Mutations in an antibody Fv modelled against a DUF3194 protein

The target was a DUF3194 domain-containing protein from Methanobacteriaceae, possibly represented here by a single domain.

Target sequence: MKKLKSLNQEELDEISDFLSSTAIDYILSKVSSKELLDIDVNIEISYKTELDVDMSIALDFDEFSSCNNELINQTIDISLSALDSFLDSYRE

The site was a largely helical surface formed by two stretches, E10 to K30 and Q74 to E92. It combined acidic residues (E14, D17, D25), small polar ones (S21, T22, S85) and hydrophobic ones (F18, Y26, I78, F86).

Starting Fv: VH: QVQLQQSGAELVKPGASVKISCKASGYTFTDYYANWVKQRPGKGLEWIGQISPKYGTTNYNGKFKGKATLTADKSSSTAYMQFSSLTSEDSAVYFCARVPYSSTGNGIYWGQGTTLTVSS VL: DIQMTQTTSSLSASLGDRVSISCRASQDILQALNWYQQKPDGTVKLLIHYADSLHSGVPSRFSGSGFGTDYSLTITNLEQEDIATYFCQQILYLPATFGAGTKLEIK

Predicted structure:
């Protein structure tokens, strides 16, 4: 396995785009857009000695209570799992 | 409407190079990956690699690394795949596909395919 | 690499029938699985994305299901236009591997 290279801001932006797009697309594939008022995806990336990604998601539903914890956890799991393979394009 | 129009069939000799094009229309070219897939009879479908026109990044199936080179021209909304050192094993139909920047698969559209024949 | 297995290489059925096509992944792919239809003329179209989400414009007689490693595509009320080869693809890990395909014929 090759070492992750130093990343510039544009490359960090690509990682953020990939994570947020994966999260939003997954959520929209599992819930009706009529029921979902808002998706707020927050991604914090720090890169010092290694890449550290912290992802949090908030969902706002019109008429339904809090069945969203499982969906949020699933969304984070699939997004971070997909990121591992995606990062191959950034390894030296 | 989303359309991916690929260049026409190619007949080439072993050892040659070829460049297959995939012209996109009906969507913002830089908002999606361009993917490439190989299909040989009896061998199924093989993912070759992908390119992000927005970021210029590529990811290749290790089987095709060094064989295929993916490029994109933002001004013409065209993705390209170039093969070098062709052999008969490279004879196949090659597809391009539009793939979202995600692992959900929503909104994937395929081009019509380009037949490549490598023959002496 | 993730292996995608479609154990049935060809399937014959009658008009109006219900058929299911199986696809198995060598490890958990978290429902990141697409189904494609390739017509005899070679054209390929997306049917189902993310295991069970119907792509826009695809008839509702197509449906997908599954989780973990086991997935299926179901076609009800078969029509002549459904003669095609059906491929699954996992898209969670790169390379984004395909199943070998299942050819559907109408007898």
């Amino acid at each position: 396995m090759k070492k992750l290279k130093s990343l510039n801001q544009e490359e960090l932006d690509e990682i953020s785009d990939f994570l947020s797009s994966t999260a939003i697309d997954y959520i929209l594939s599992k819930v009706s857009s009529k029921e979902l008022l808002d998706i707020d995806v927050n991604i914090e990336i720090s890169y010092k000695t290694e890449l550290d990604v912290d992802m949090s998601i908030a969902l706002d539903f019109d008429e339904f209570s809090s069945c969203n914890n499982e969906l949020i956890n699933q969304t984070i799991d699939i997004s971070l799992s997909a990121l591992d393979s995606f990062l191959d394009s950034y390894r030296e | 409407q989303v359309q991916l129009q690929q260049s026409g069939a190619e007949l080439v000799k072993p050892g040659a190079s070829v460049k297959i094009s995939c012209k996109a229309s009906g969507y913002t070219f830089t908002d999606y990956y361009a993917n490439w897939v190989k299909q040989r009879p009896g061998k199924g479908l093989e993912w070759i690699g992908q390119i992000s026109p927005k970021y210029g990044t590529t990811n290749y199936n290790g089987k095709f690394k060094g064989k295929a080179t993916l490029t994109a021209d933002k001004s013409s909304s065209t993705a390209y795949m170039q093969f070098s050192s062709l052999t008969s094993e490279d004879s196949a139909v090659y597809f391009c596909a539009r793939v979202p920047y995600s692992s959900t698969g929503n909104g994937i559209y395929w081009g019509q395919g380009t037949t490549l024949t490598v023959s002496s | 690499d993730i292996q995608m297995t479609q154990t049935t290489s060809s399937l014959s059925a009658s008009l109006g029938d219900r058929v299911s096509i199986s696809c198995r992944a060598s490890q958990d792919i978290l429902q990141a699985l697409n189904w494609y239809q390739q017509k005899p003329d070679g054209t390929v179209k997306l049917l189902i994305h993310y295991a069970d989400s119907l792509h826009s414009g695809v008839p509702s007689r197509f449906s997908g299901s599954g989780f973990g490693t086991d997935y299926s595509l179901t076609i009800t009320n078969l029509e002549q236009e459904d003669i095609a080869t059906y491929f699954c693809q996992q898209i969670l890990y790169l390379p984004a591997t395909f199943g070998a395909g299942t050819k559907l014929e109408i007898k």

Binder residues carry H: for the heavy chain or L: for the light chain, and target residues have no prefix. Numbering is sequential along each chain. Initially, CDR-H2 met E10 to D17, CDR-H3 met S21 to Y26, CDR-L2 reached Y26, S29, K30 and I78, and CDR-L3 lay along S81 to S85. Each trial was compared with the best design to that point, termed the parent. All structures and outcomes were in silico predictions, with binding judged from a model's interface score.

1. Mutation of Q to P at position L:31, in CDR-L1, was predicted to be neutral, and the parent was retained. The glutamine had only grazed Y26, and the proline only grazed I78, so the position probably contributed little. Elsewhere, H:Y33 gained a hydrogen bond to E14, while the salt bridge from L:D52 to K30 and some packing were lost.

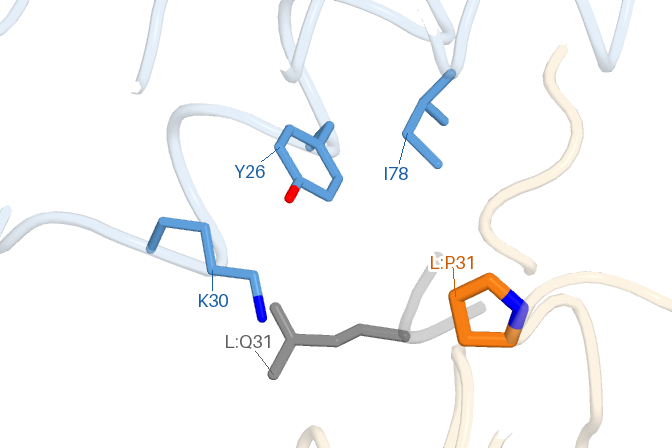
Q to P at L:31 beside Y26, K30 and I78, with the old side chain gray, the new one orange and target residues blue. These views use one predicted model apiece and draw its polar contacts as dashes; the text counts only contacts that most of the models share.

2. S to Y at position H:103, in CDR-H3, ranked level with the parent by the score and was not kept. The serine's backbone hydrogen bond to T22 disappeared, and the large ring merely brushed F18. New packing by H:Y33 on F86 and L:L30 on D77 may have compensated.

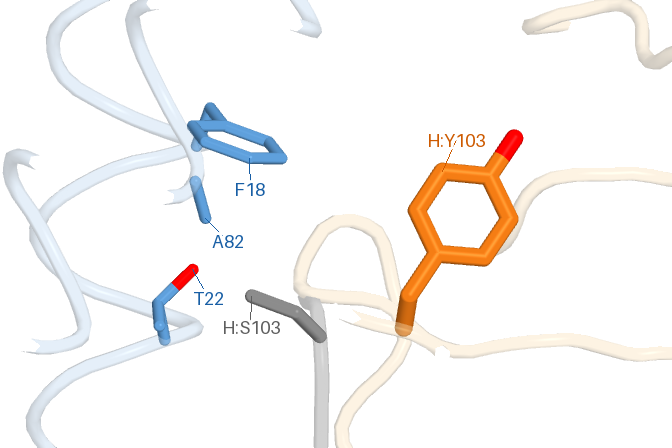
S to Y at H:103, with F18, T22 and A82.

3. S to T at position H:103 was predicted to be beneficial, and the variant became the parent. Threonine likewise lost the bond to T22 and made only faint contact with F18 and A82, while L:Y50 gained packing on S29. The contacts did not explain the gain, although a small β-branched side chain might have steadied the loop.

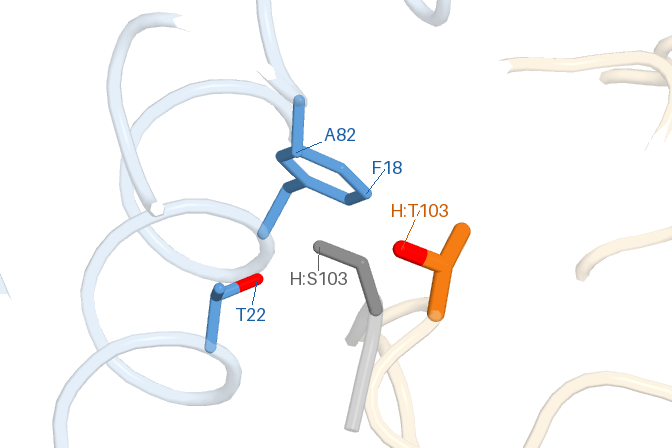
S to T at H:103, with F18, T22 and A82.

4. Combining S to A at position H:102 with Y to P at position L:50 gave a poorer predicted binder, which was discarded. Alanine packed on S21 and T22 but lacked the hydroxyl that had bonded to D25. In CDR-L2, proline kept the backbone hydrogen bond to K30 and contact with Y26 and S29, but lost the tyrosine's packing on K30 and I78. Either loss could have been responsible.

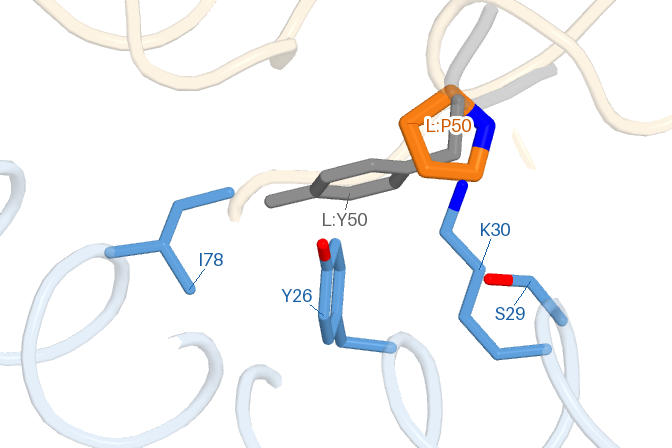
Y to P at L:50, with Y26, S29, K30 and I78.

5. Y to F at position H:33, together with Y to Q at position H:101, was superior by the score, and both mutations were carried forward. Each tyrosine had lain at the margin of contact. In CDR-H1, the phenylalanine now packed on F18 and F86, a suitable setting for a nonpolar ring. In CDR-H3, the glutamine formed a hydrogen bond to E14 and a backbone hydrogen bond to S21. The pairing left their separate contributions unresolved.

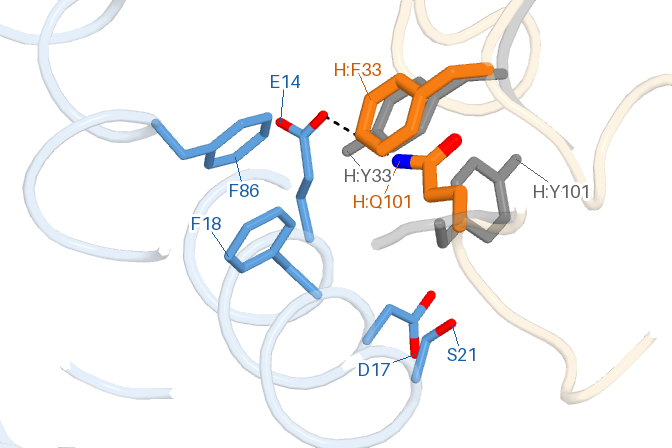
Y to Q at H:101 and Y to F at H:33, with E14, D17, F18, S21 and F86.

6. Changing Y to F at both positions H:55 and L:50 was predicted to be deleterious, so the parent stood. Without its hydroxyl, H:55 in CDR-H2 lost the hydrogen bond to D17 and packing on D13 and D17, retaining only E10 and E14. L:F50 exchanged contact with D25 for I78. Removing a donor from an acidic patch was a plausible cause, but was not tested alone.

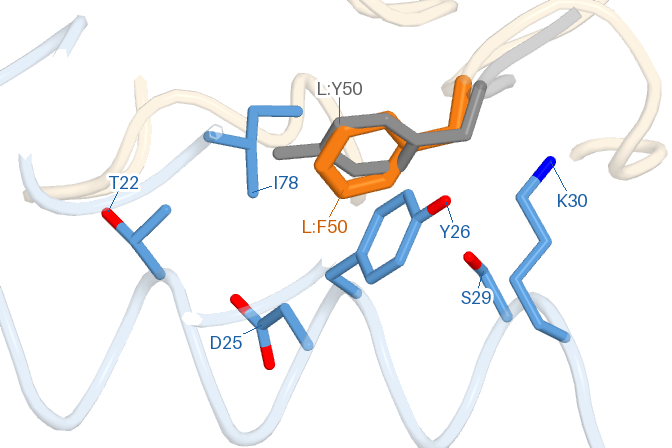
Y to F at L:50, with T22, D25, Y26, S29, K30 and I78.

7. Y to I at position L:50 was predicted to be tolerated, without displacing the parent. Isoleucine preserved the packing on Y26 and S29 and the backbone bond to K30, and packed on K30 in place of D25. An aromatic ring therefore appeared dispensable here.

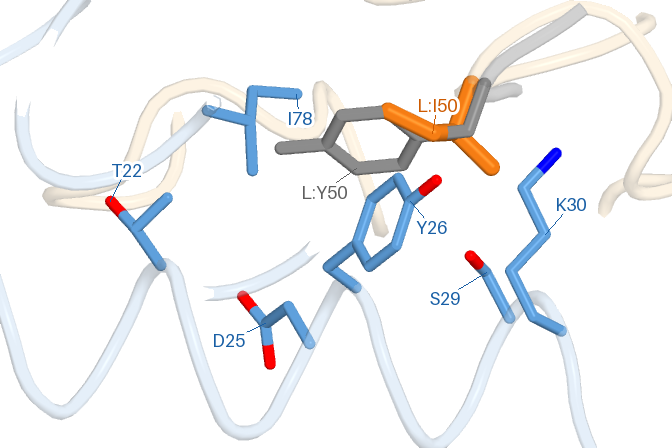
Y to I at L:50, with T22, D25, Y26, S29, K30 and I78.

8. N to D at position H:59, in CDR-H2, was inferior by the score and was rejected. Asparagine had packed on F86 and hydrogen bonded to its backbone, whereas aspartate bonded only to S89. A carboxylate cannot replace the amide as a donor to a backbone carbonyl, and the added charge probably suited this acidic target poorly.

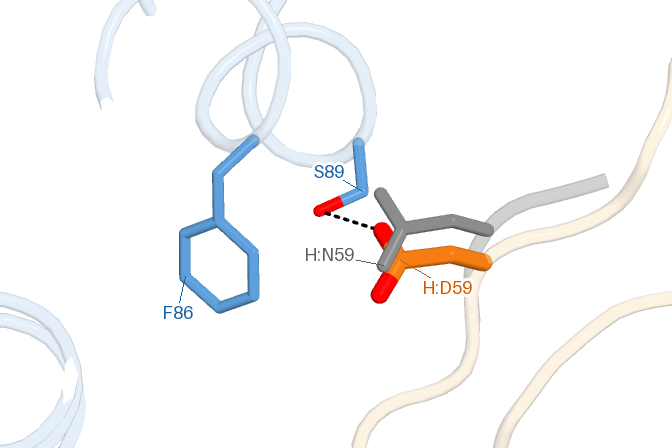
N to D at H:59, with F86 and S89.

9. S to E at position H:52, paired with Y to R at position L:50, was predicted to be severely damaging and was dropped. The variant could not be placed reliably on the target, so its contacts were unknown. In the parent, H:S52 lay near E14 and L:Y50 near K30. Each mutation might thus have brought like charges together.

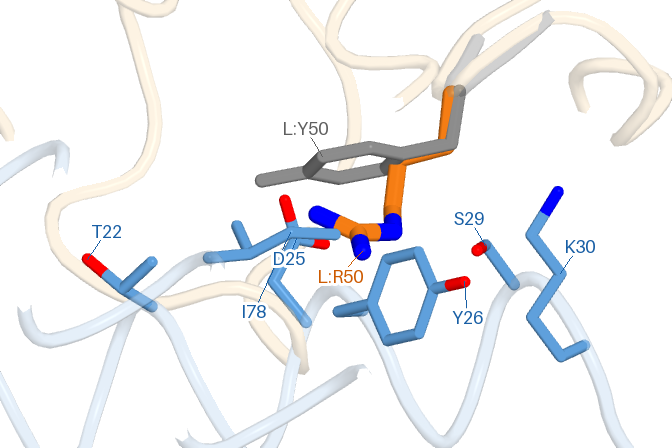
Y to R at L:50, with the variant laid onto the parent's pose beside T22, D25, Y26, S29, K30 and I78.

10. For L to F at position L:94, in CDR-L3, the predicted effect was neutral, and leucine was retained. The backbone hydrogen bond to S85 persisted, and the ring added packing on S85 and F86. However, H:N59 ceased to pack on F86, so one contact may simply have replaced another.

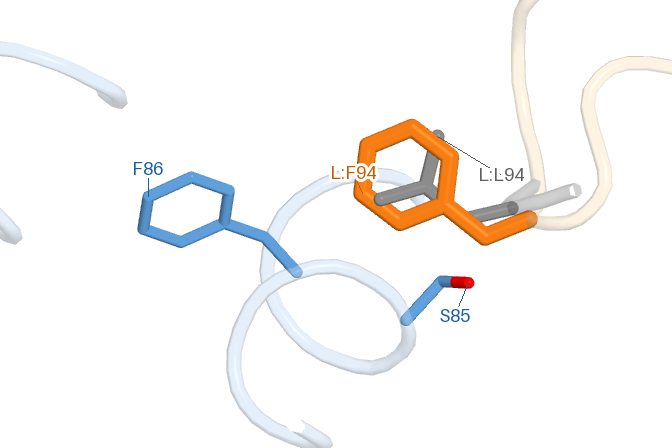
L to F at L:94, with S85 and F86.

11. A variant with S to G at position H:52 and Y to F at position L:50 was a poorer predicted binder and was set aside. Glycine lost the serine's marginal contact with E14. L:F50 kept Y26 and the backbone bond to K30, but traded D25 and S29 for I78. Packing by H:N59 on F86 and L:L92 on I78 also lapsed. Neither mutation could be singled out from this trial.

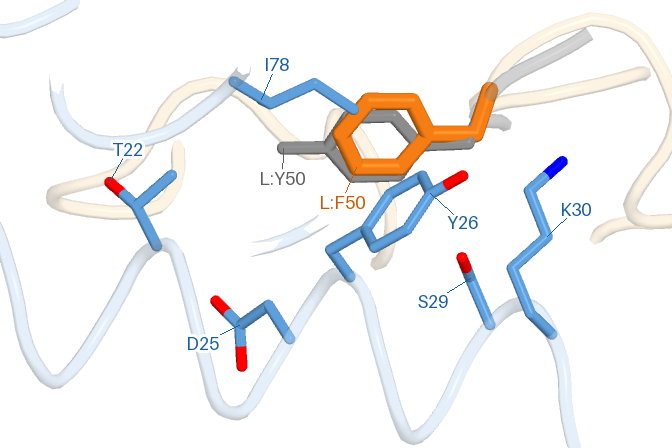
Y to F at L:50, with T22, D25, Y26, S29, K30 and I78.

12. Y to F at position H:55, with L to Y at position L:30, was markedly inferior by the score, and neither was adopted. H:F55 again lost D13 and D17, including the hydrogen bond. In CDR-L1, tyrosine packed only on I78, where leucine had also reached D77, and L:Y50 lost its backbone bond to K30. Both variants carrying H:F55 had declined, which suggested a role for the hydroxyl, though each contained a second mutation.

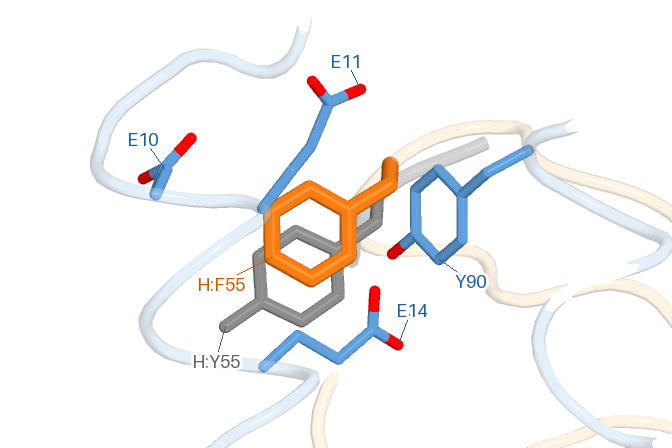
Y to F at H:55, with the parent laid onto the new pose beside E10, E11, E14 and Y90.

13. On its own, S to G at position H:52 was predicted to be deleterious, and serine was kept. The faint contact with E14 vanished, as did packing by H:N59 on F86, L:L30 on D77 and L:Y50 on D25, despite a new hydrogen bond from H:T57 to Y90. The serine may have mattered mainly by supporting the shape of CDR-H2. This mutation could by itself have accounted for the decline in trial 11.

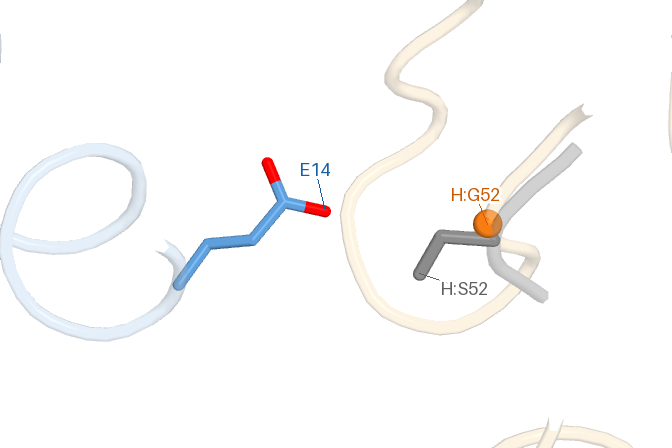
S to G at H:52, with E14.

14. Reverting F to Y at position H:33 alongside S to A at position H:102 was predicted to be tolerated, leaving the parent unchanged. The tyrosine held F86 but lost F18. H:S102 had only skirted D17 and S21 in this parent, so alanine, still near S21, had little to lose. The result hinted that H:Q101 had contributed in trial 5, without isolating it.

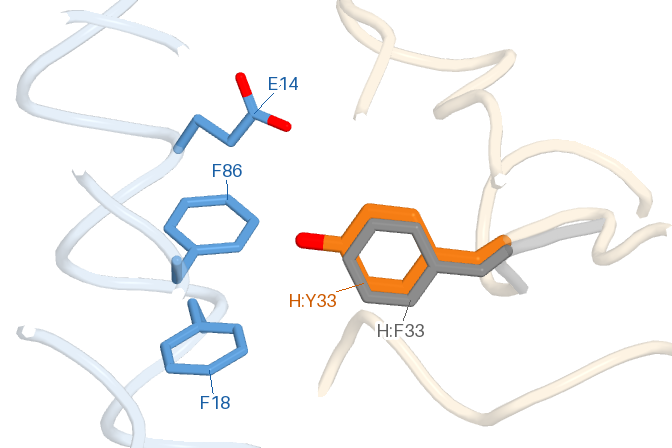
F to Y at H:33, with E14, F18 and F86.

15. N to L at position H:59 produced a much poorer predicted binder, which was rejected. No dependable pose was obtained. Leucine resembles asparagine in size, but its side chain could not have formed the hydrogen bond to the F86 backbone. Taken with the aspartate result, this pointed to a need for a neutral donor.

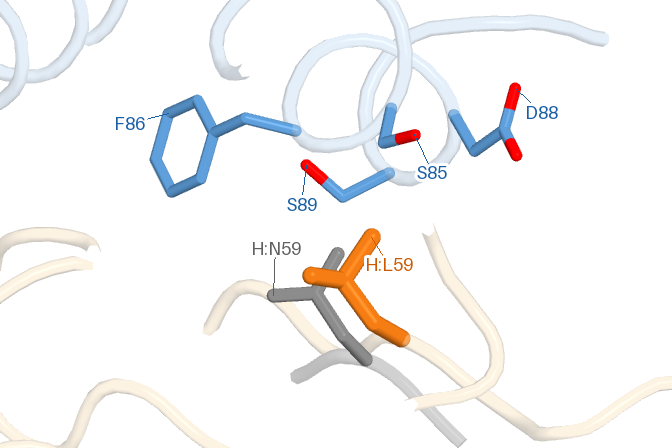
N to L at H:59, with S85, F86, D88 and S89.

16. T to G at position H:104, in CDR-H3, was predicted to be advantageous and gave the new parent. Threonine had packed on I24, whereas glycine made no persistent contact. Nearby, H:S102 gained packing on S21 and T22 and a hydrogen bond to D25. Glycine may have let the loop settle, but the same contacts had appeared in unimproved variants and could not fully explain the gain.

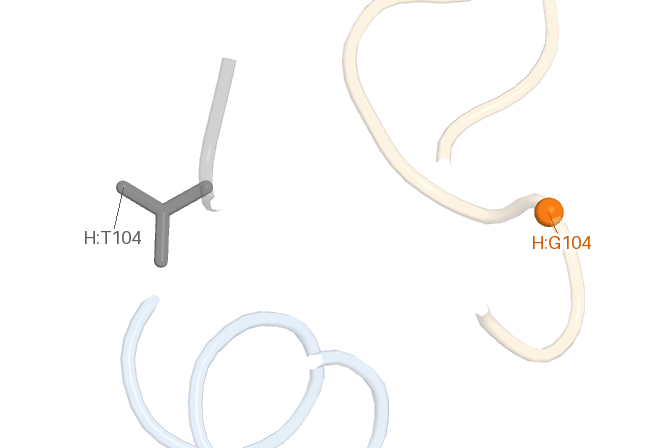
T to G at H:104, with the parent laid onto the new pose and no target residue close enough to be drawn.

17. Q to M at position L:31, combined with A to V at position L:32, was superior by the score, and both were retained. Glutamine had grazed Y26 and K30, and methionine grazed only K30. Valine packed on I78, where alanine had made no lasting contact, and L:L30 gained a backbone hydrogen bond to Q74. The added hydrophobic contact was a likely contributor, although the mutations were not separated.

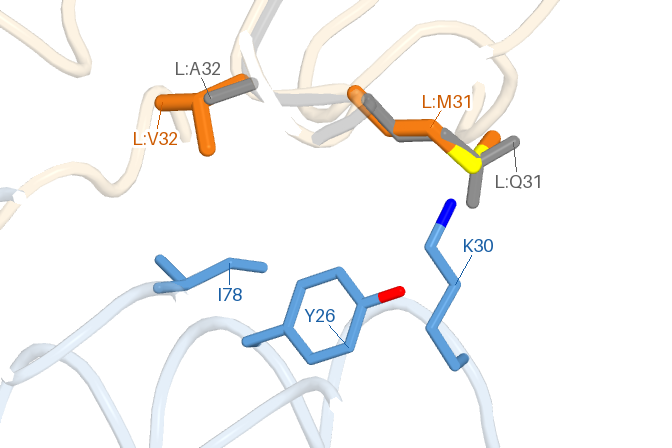
Q to M at L:31 and A to V at L:32, with Y26, K30 and I78.

The design from trial 17 was the best overall. It carried H:F33, H:Q101, H:T103, H:G104, L:M31 and L:V32, had a confidently modelled interface, and was a far better predicted binder than the starting Fv.

Final Fv: VH: QVQLQQSGAELVKPGASVKISCKASGYTFTDYFANWVKQRPGKGLEWIGQISPKYGTTNYNGKFKGKATLTADKSSSTAYMQFSSLTSEDSAVYFCARVPQSTGGNGIYWGQGTTLTVSS VL: DIQMTQTTSSLSASLGDRVSISCRASQDILMVLNWYQQKPDGTVKLLIHYADSLHSGVPSRFSGSGFGTDYSLTITNLEQEDIATYFCQQILYLPATFGAGTKLEIK

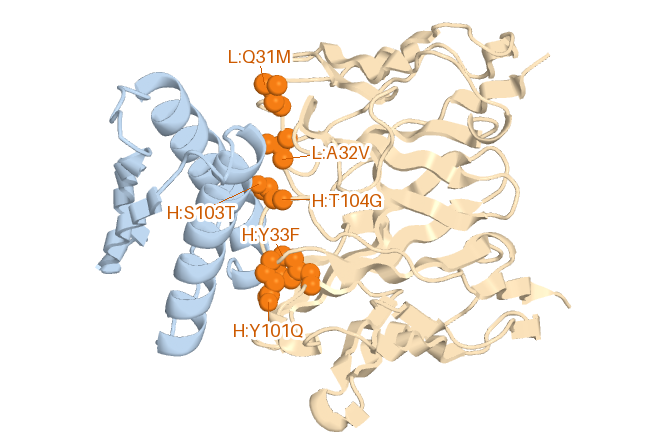
The final complex, with the target pale blue, the binder pale orange and side chains that differ from the start as orange spheres.

Against this target, the predictions favored polar partners for the acidic patch and the F86 backbone, with hydrophobic packing around I78 and the F86 ring. The clearest preferences lay in CDR-H2: serine at H:52, an amide at H:59 and, less certainly, tyrosine at H:55 to bond with D17. In CDR-H3, threonine at H:103 and glycine at H:104 were preferred, with H:S102 bonding to D25. Favored as pairs were H:F33, which packed on F86, with H:Q101, and L:V32, which joined L:L30 and L:L92 on I78, with L:M31. Tyrosine or isoleucine served at L:50 against Y26 and S29, and leucine or phenylalanine at L:94, whose backbone bonded to S85. Salt bridges from H:K54 to D17, H:K65 to E92 and L:D52 to K30, and a hydrogen bond from H:T57 to E14, also supported the modelled interface, although these positions were never mutated.

The predictions disfavored glycine at H:52 and aspartate or leucine at H:59. On evidence from paired mutations only, they also argued against removing the H:55 hydroxyl, placing proline at L:50 or tyrosine at L:30, and introducing like charges beside E14 and K30.